The binder in this series covers a mostly helical surface of UPF0122 protein M2095_000922, from Erysipelotrichaceae. The target offers a patch of leucine, isoleucine and tyrosine side chains, bordered by polar and charged residues and completed by a short loop. The binder is a 75-residue minibinder that lays its strands across this patch.

Target sequence: MRKSFDDINTYLDFYEDLLTDKQREIMNEYYREDYSLAEIAENRGISRSAVSDNIKRVTKILEDYEKKLHLLKKFQVRQTLYEKLADEHANIKEIQKKLKESEIENYE

Starting binder sequence: MEEYTVFIFKTGRKIMAAVFDEDDEEVAILEGESADELEEKLRKVVKVDEEFESYIRDLDKKSEDSPPVEFKLTQ

The two are predicted to dock like this:
């Protein structure tokens, strides 16, 4: 297992609309519907290794999307700033500035 | 003649293209700061026709993010 189910599900939340129907379907079966590799292979009439290879290839596609788009990273930055705003002693002006910057910043 | 699936979308100031072959294998994920830049990169991978070129130029004029739009292009 290369990545945890939670890690890949998070990528799918951000990038599933950028996958082909075939790519999205196999990822949803494995990561969201909890079908085993054997169950997916039987239903599709292919080997378990072919299913595993397909999942690995789509996983790399999701990683490539994050490398170029940084949607998860931007979300994490905003969540951290929102938590700081709940602090009674928060520097509101500084936090507002950082939220604005996070909308346009590239994290390459 | 091989047919490619190309997703075109805009995020921030960038226009993006994700290119997949007939087996849904990743060929490229490309970005451009303009329609001209993206088209230059895409021509290394697929044939760009006038309909597609017109679409990305129209998309380049918009300031907002756009959902992906699918095109079928050939090599």
């Amino acid at each position: 297992m290369r990545k945890s189910f939670d890690d890949i599900n998070t990528y799918l939340d951000f990038y599933e609309d950028l996958l082909t129907d075939k790519q999205r379907e196999i990822m949803n079966e494995y990561y969201r519907e909890d079908y085993s590799l054997a169950e997916i292979a039987e239903n599709r009439g292919i080997s378990r290794s072919a299913v595993s290879d397909n999942i690995k290839r789509v996983t790399k596609i999701l990683e490539d999307y994050e490398k170029k788009l940084h949607l998860l990273k931007k979300f994490q930055v905003r969540q951290t700033l929102y938590e700081k705003l709940a602090d009674e002693h928060a520097n509101i002006k500084e936090i507002q500035k950082k939220l604005k910057e996070s909308e346009i910043e590239n994290y390459e | 003649m091989e047919e490619y699936t190309v997703f075109i979308f805009k995020t921030g100031r960038k226009i993006m293209a994700a290119v997949f072959d007939e087996d849904d294998e990743e060929v490229a994920i490309l970005e451009g700061e303009s329609a001209d830049e993206l088209e230059e990169k895409l021509r290394k991978v697929v044939k760009v026709d006038e309909e597609f070129e017109s679409y990305i130029r129209d998309l380049d004029k918009k300031s907002e993010d756009s959902p992906p739009v699918e095109f079928k292009l050939t090599q």

All structures here are modeled, so read every effect on binding as a prediction rather than a measurement. Each round makes one edit to the parent sequence, meaning the best binder so far, and is judged against it.

## Round 1: D24N

Q: Binder loop residue Asp24 hydrogen-bonds to target Thr20, touches Lys22, and makes a backbone hydrogen bond to Gln23. Does the D24N variant hold onto the target as well as before?

A: No, it is predicted to hold on far less well, and it has no reliable bound position. Asparagine keeps the shape but drops the charge, suggesting that the carboxylate matters.

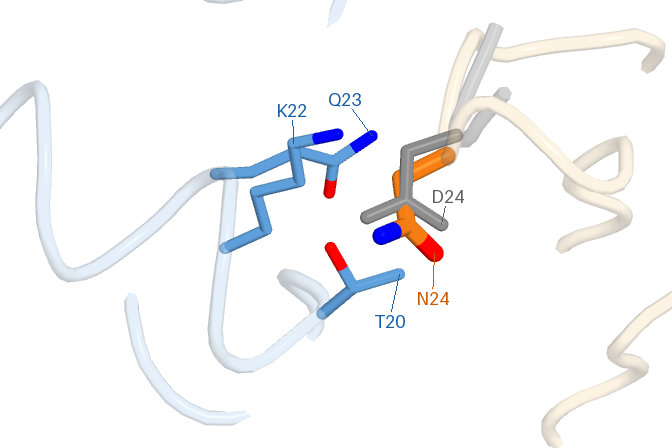
D24N beside target Thr20, Lys22 and Gln23, with the old side chain gray, the new one orange and target residues blue. Here and below, any dashes link polar atoms that lie close in one sampled model; the text goes by what most predictions agree on, which may be fewer bonds.

## Round 2: E31H

Q: Glu31, on the binder's third strand, sits near another negative charge, target Glu108. Does E31H make the binder stickier?

A: No, the prediction is much less sticky, with no convincing placement on the target. Removing a repulsion ought to help, so the contacts don't explain this.

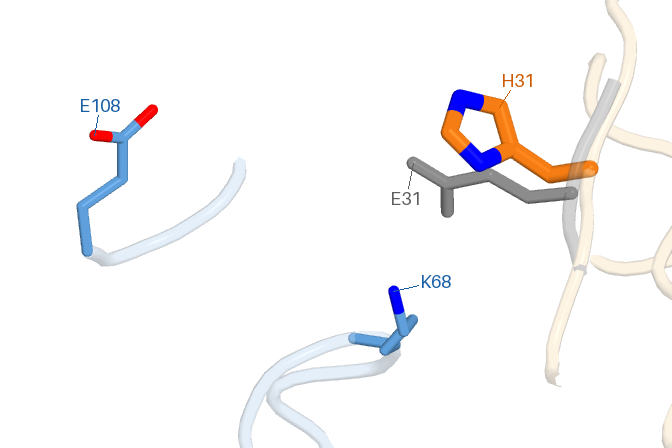
E31H with target Lys68 and Glu108.

## Round 3: E25R

Q: Binder loop residue Glu25 forms a salt bridge with target Arg57. Is E25R something I'd regret ordering?

A: No, it improves predicted binding and joins the parent sequence. Arg25 still lies against target Arg57, now positive beside positive, while binder Met16 and Ile29 lose touch with target Lys68. Arginines can stack, but these contacts don't readily explain the gain.

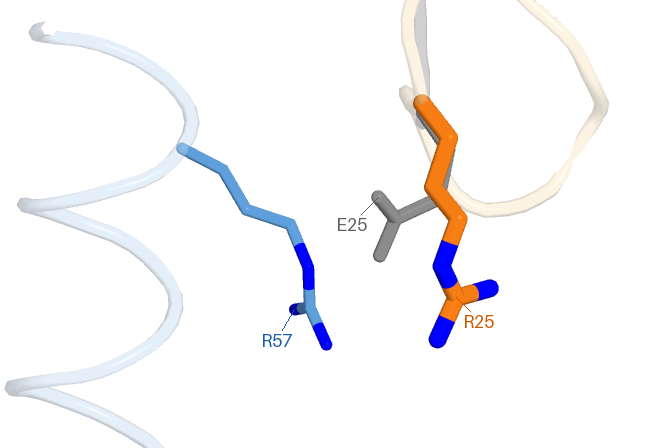
E25R beside target Arg57.

## Round 4: F9R

Q: Phe9, on the binder's first strand, rests on target Leu18 and Leu69. After F9R, how well does the binder bind?

A: Better than before, by prediction, so F9R is carried forward. Arg9 meets the same leucines, binder Thr11 now reaches target Leu69, and binder Met16 picks up target Tyr65 and Lys68. Arginine's flexible hydrocarbon stem may cover the leucines while letting its neighbors settle closer.

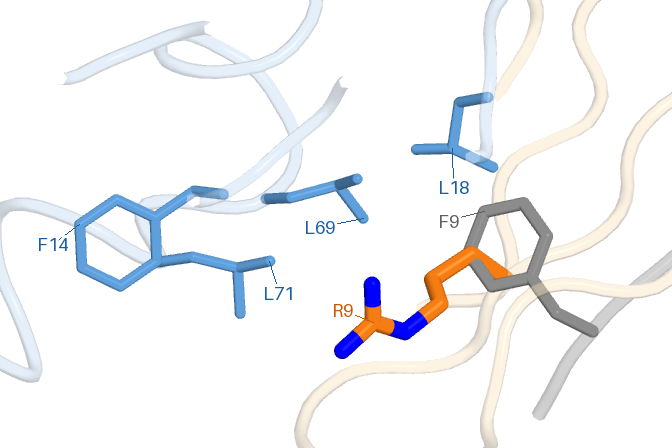
F9R among target Phe14, Leu18, Leu69 and Leu71.

## Round 5: E26V

Q: Binder loop residue Glu26 leans on target Ile61. Does binding go down after E26V?

A: Yes, predicted binding falls sharply, and the docking becomes uncertain. Valine may be too short, or its branching may suit this loop poorly.

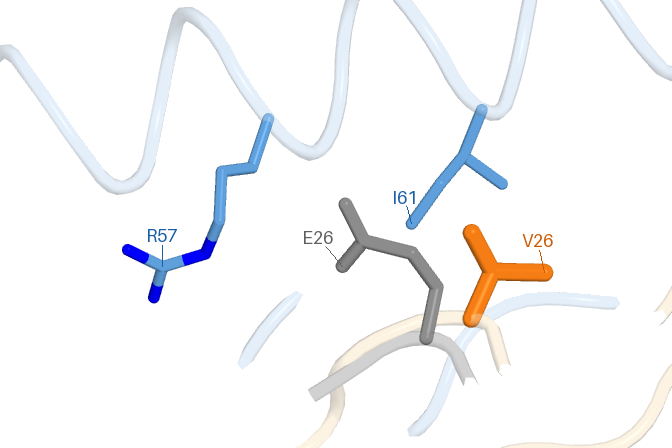
E26V near target Arg57 and Ile61.

## Round 6: M16I

Q: Met16, on the binder's second strand, contacts target Tyr65, Lys68 and Leu69. Does the M16I variant keep its grip?

A: No, its modeled grip is far weaker. Ile16 keeps Lys68 and Leu69 but misses Tyr65, and binder Arg25 no longer rests on target Arg57. Methionine's longer, flexible chain probably supplies the reach to the tyrosine.

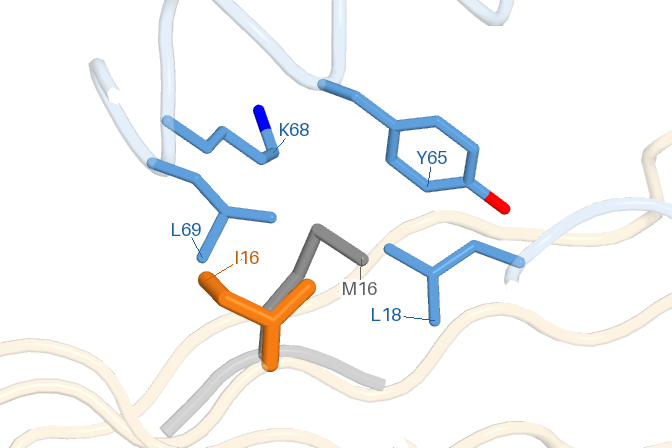
M16I with target Leu18, Tyr65, Lys68 and Leu69.

## Round 7: D24G

Q: Binder Asp24 still hydrogen-bonds to target Thr20 and Gln23. Does D24G make the binder stickier?

A: No, it is expected to be far less sticky, and no trustworthy complex emerges. Glycine has no side chain to offer Thr20 and may also loosen the loop.

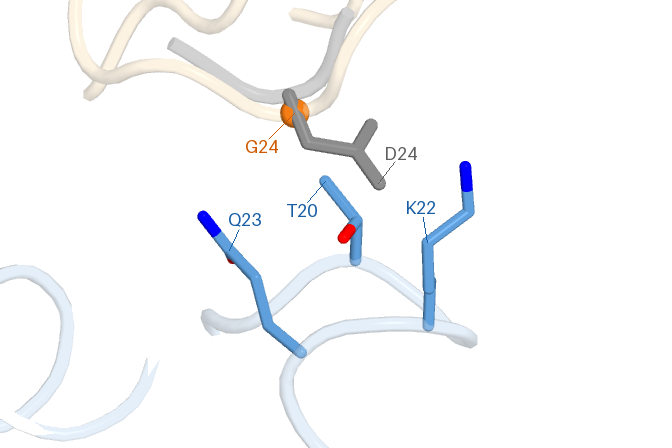
D24G beside target Thr20, Lys22 and Gln23.

## Round 8: D24L

Q: Binder Asp24 also nestles against target Thr20 and Gln23. Would I regret ordering D24L?

A: Probably, since predicted binding gets much worse. The bound arrangement is unclear, but nonpolar bulk seems a poor substitute for a charged hydrogen-bond acceptor at this polar edge.

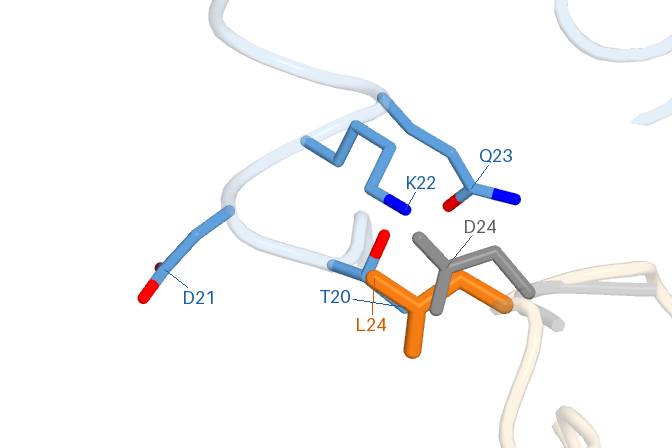
D24L beside target Thr20, Asp21, Lys22 and Gln23.

## Round 9: R13G

Q: Binder loop residue Arg13 only grazes target Asn106. How well does the binder bind after R13G?

A: Far less well in the prediction, with no settled position. Such a faint contact doesn't explain the loss, though glycine might make the loop too floppy.

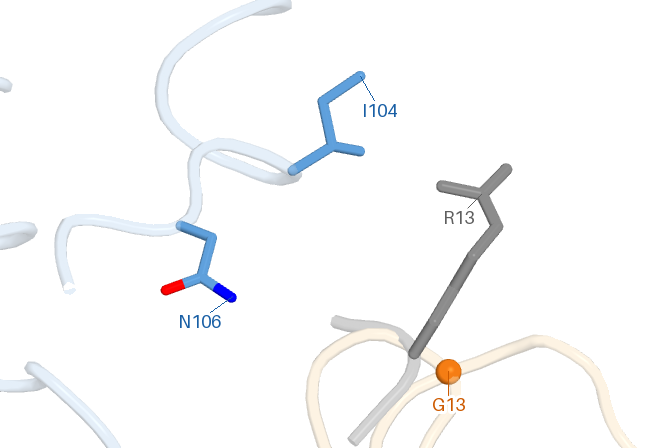
R13G near target Ile104 and Asn106.

## Round 10: I29V

Q: Ile29, on the binder's third strand, sits among target Ile61, Asp64, Tyr65 and Lys68. Does binding drop with I29V?

A: Yes, computed binding drops steeply, and the binder can't be placed reliably. Valine is just one carbon smaller, hinting that this spot needs to be filled snugly.

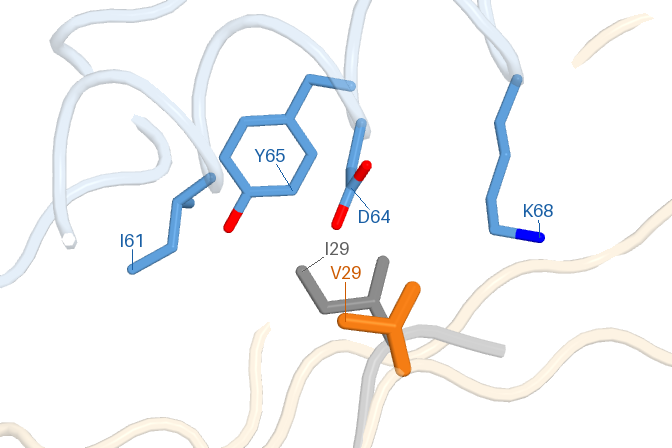
I29V against target Ile61, Asp64, Tyr65 and Lys68.

## Round 11: T11R

Q: Thr11, on the binder's first strand, touches target Leu69 and hydrogen-bonds to its backbone. Does the T11R variant hold on as well as before?

A: No, its predicted hold is much poorer, with no dependable binding mode. Long, charged arginine may be hard to accommodate beside the target's leucines.

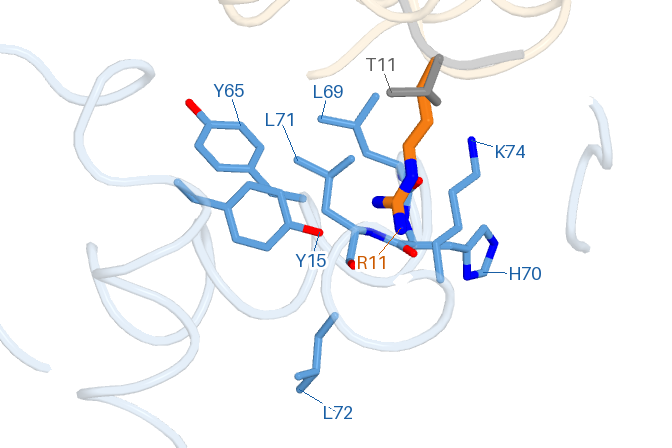
T11R near target residues including Leu69, His70, Leu71 and Lys74.

## Round 12: I29F

Q: Binder Ile29 lies along the target helix from Ile61 to Lys68. Does I29F make for a stickier binder?

A: No, it is modeled as far less sticky, and where it sits is uncertain. A rigid ring is probably too bulky here.

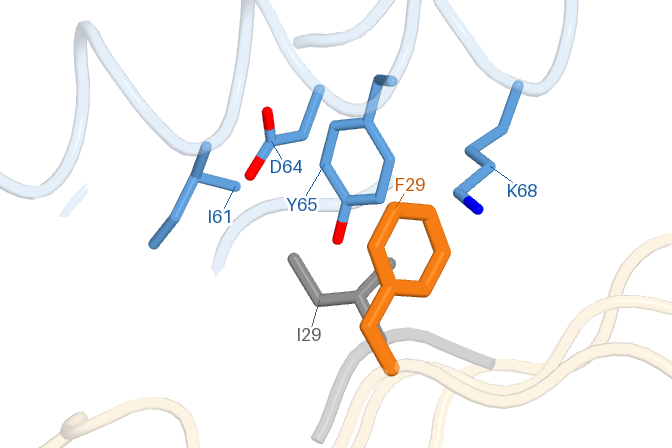
I29F against target Ile61, Asp64, Tyr65 and Lys68.

## Round 13: F20M

Q: Phe20, on the binder's second strand, spans target Thr20, Gln23 and Ile61. Is F20M an order I'd regret?

A: Probably, as computed binding is far worse and no clear docking appears. The broad, flat ring likely bridges these residues in a way that slender methionine cannot.

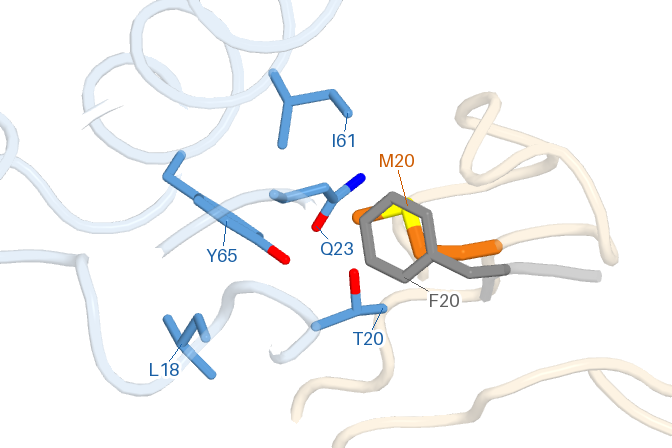
F20M among target Leu18, Thr20, Gln23, Ile61 and Tyr65.

## Round 14: I29Y

Q: Binder Ile29 is tucked beside target Ile61, Asp64, Tyr65 and Lys68. After I29Y, how well does the binder bind?

A: Much less well is the prediction, again without a credible complex. With valine and phenylalanine also faring badly, the site appears to favor isoleucine's size and shape.

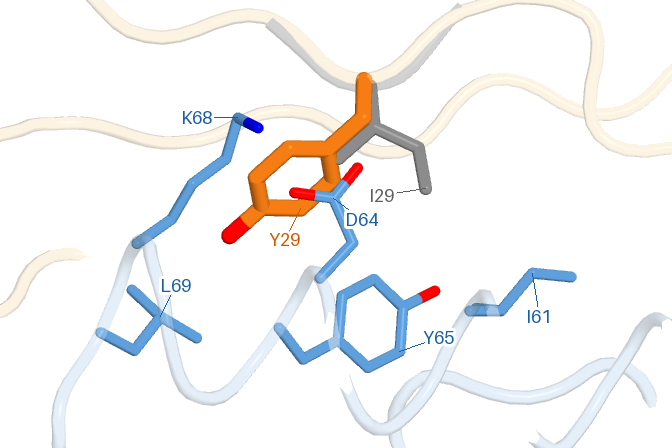
I29Y against target Ile61, Asp64, Tyr65, Lys68 and Leu69.

## Round 15: L30E

Q: Leu30, on the binder's third strand, just brushes target Lys68. Does L30E send binding down?

A: Yes, predicted binding goes down, though less drastically than in the earlier losses. Glu30 makes no lasting target contact, binder Glu26 loses target Ile61, and binder Arg9 gains target Leu71. The new charge may act indirectly, by disturbing the binder's own packing.

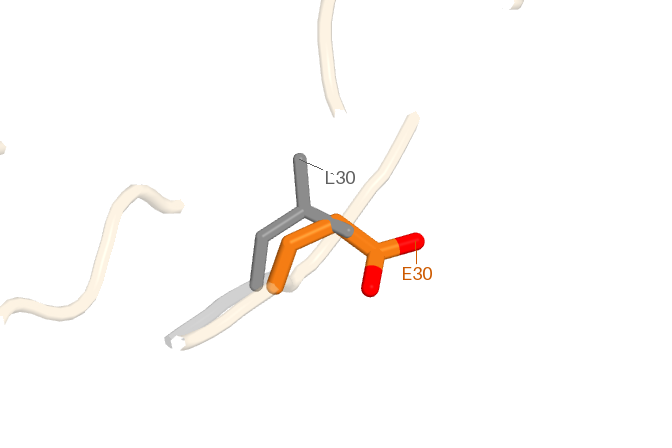
L30E, with no target residue close enough to show.

## Round 16: T11I

Q: Binder Thr11 lies against target Leu69 and bonds to its backbone. Does the T11I variant still hold onto the target as well?

A: Yes, and it is predicted to hold even better, so T11I joins the parent sequence. Ile11 gives up the hydrogen bond but contacts target Leu71 as well as Leu69, while binder Lys14 gains a hydrogen bond to the backbone of target Lys68. Isoleucine keeps threonine's strand-friendly branch near the backbone and adds nonpolar surface, which plausibly suits the leucines.

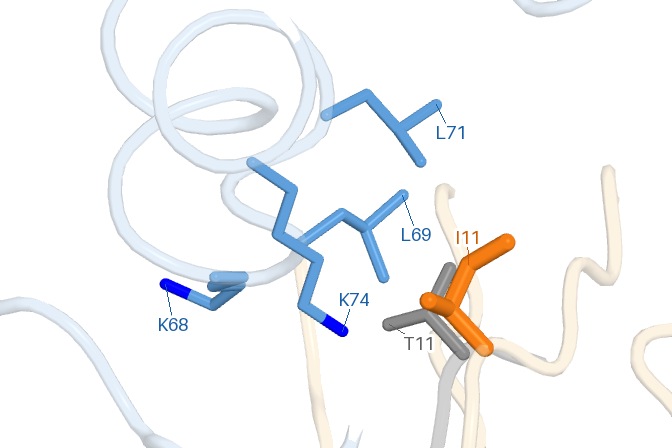
T11I beside target Lys68, Leu69, Leu71 and Lys74.

## Round 17: M16I

Q: In the new parent sequence, binder Met16 still touches target Tyr65, Lys68 and Leu69. Does M16I make this version stickier?

A: No, it is again predicted to be far less sticky. Ile16 misses Tyr65, and this time binder Arg9 loses target Leu69. The repeat supports the idea that reaching the tyrosine matters.

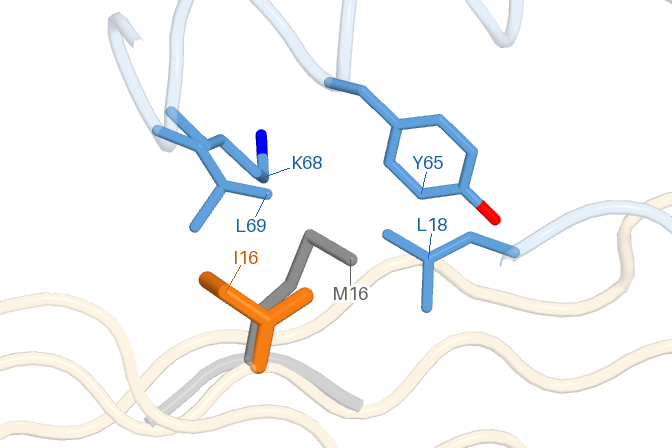
M16I among target Leu18, Tyr65, Lys68 and Leu69.

## Round 18: I11L

Q: Binder Ile11 covers target Leu69 and Leu71. Would I regret ordering I11L?

A: Probably, because modeled binding gets much worse. Leu11 keeps only Leu69. Binder Arg9 loses target Leu69, binder Lys14 and Met16 lose their links to target Lys68, and binder Glu26 ends up near the like charge of target Asp64. Moving the branch outward seems to shift the whole interface.

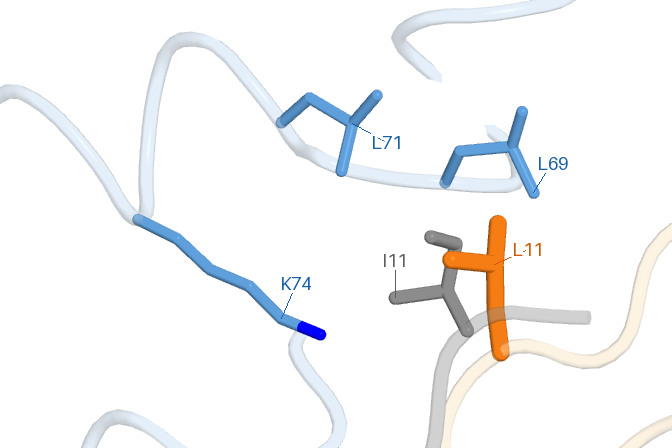
I11L beside target Leu69, Leu71 and Lys74.

## Round 19: R25N

Q: Binder Arg25 rests against target Arg57 despite their shared charge. After R25N, how well does the binder bind?

A: Far less well, according to the prediction. Asn25 hardly reaches Arg57, and the same shifts seen with I11L appear at binder Arg9, Lys14, Met16 and Glu26. Glutamate and arginine both reach Arg57, so length may matter here, though arginine's advantage over glutamate remains unexplained.

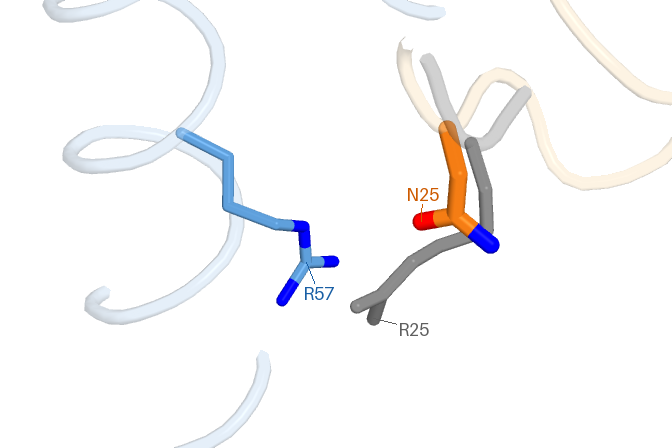
R25N beside target Arg57.

## The best design

The best of the series is E25R+F9R+T11I. It is predicted to bind far better than the start, and its interface is modeled with confidence.

Final binder sequence: MEEYTVFIRKIGRKIMAAVFDEDDREVAILEGESADELEEKLRKVVKVDEEFESYIRDLDKKSEDSPPVEFKLTQ

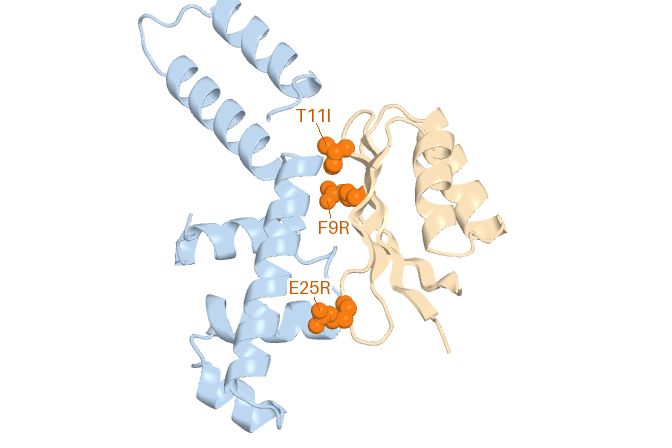
The final complex, with the target pale blue, the binder pale orange and side chains that differ from the start as orange spheres.

## What this target wants

The predictions favor closely fitted nonpolar side chains on the binder's strands: Ile11 on target Leu69 and Leu71, long Met16 reaching target Tyr65, aromatic Phe20 between target Thr20 and Ile61, and Ile29 against the target helix. At binder position 9, arginine does better than phenylalanine beside the leucines. Binder Phe7, Ala18 and Pro68 also make contact but are untested.

In the binder's loop, the predictions favor Asp24 for hydrogen bonding to target Thr20 and Gln23, a long Arg25 beside target Arg57, and Glu26 on target Ile61. They argue against glycine at binder positions 13 and 24, arginine at 11, glutamate at 30, histidine at 31, and either shrinking or enlarging Ile29. Even mild-looking edits such as D24N and I11L carry large predicted costs, so match the exact shape and charge as well as the chemical class.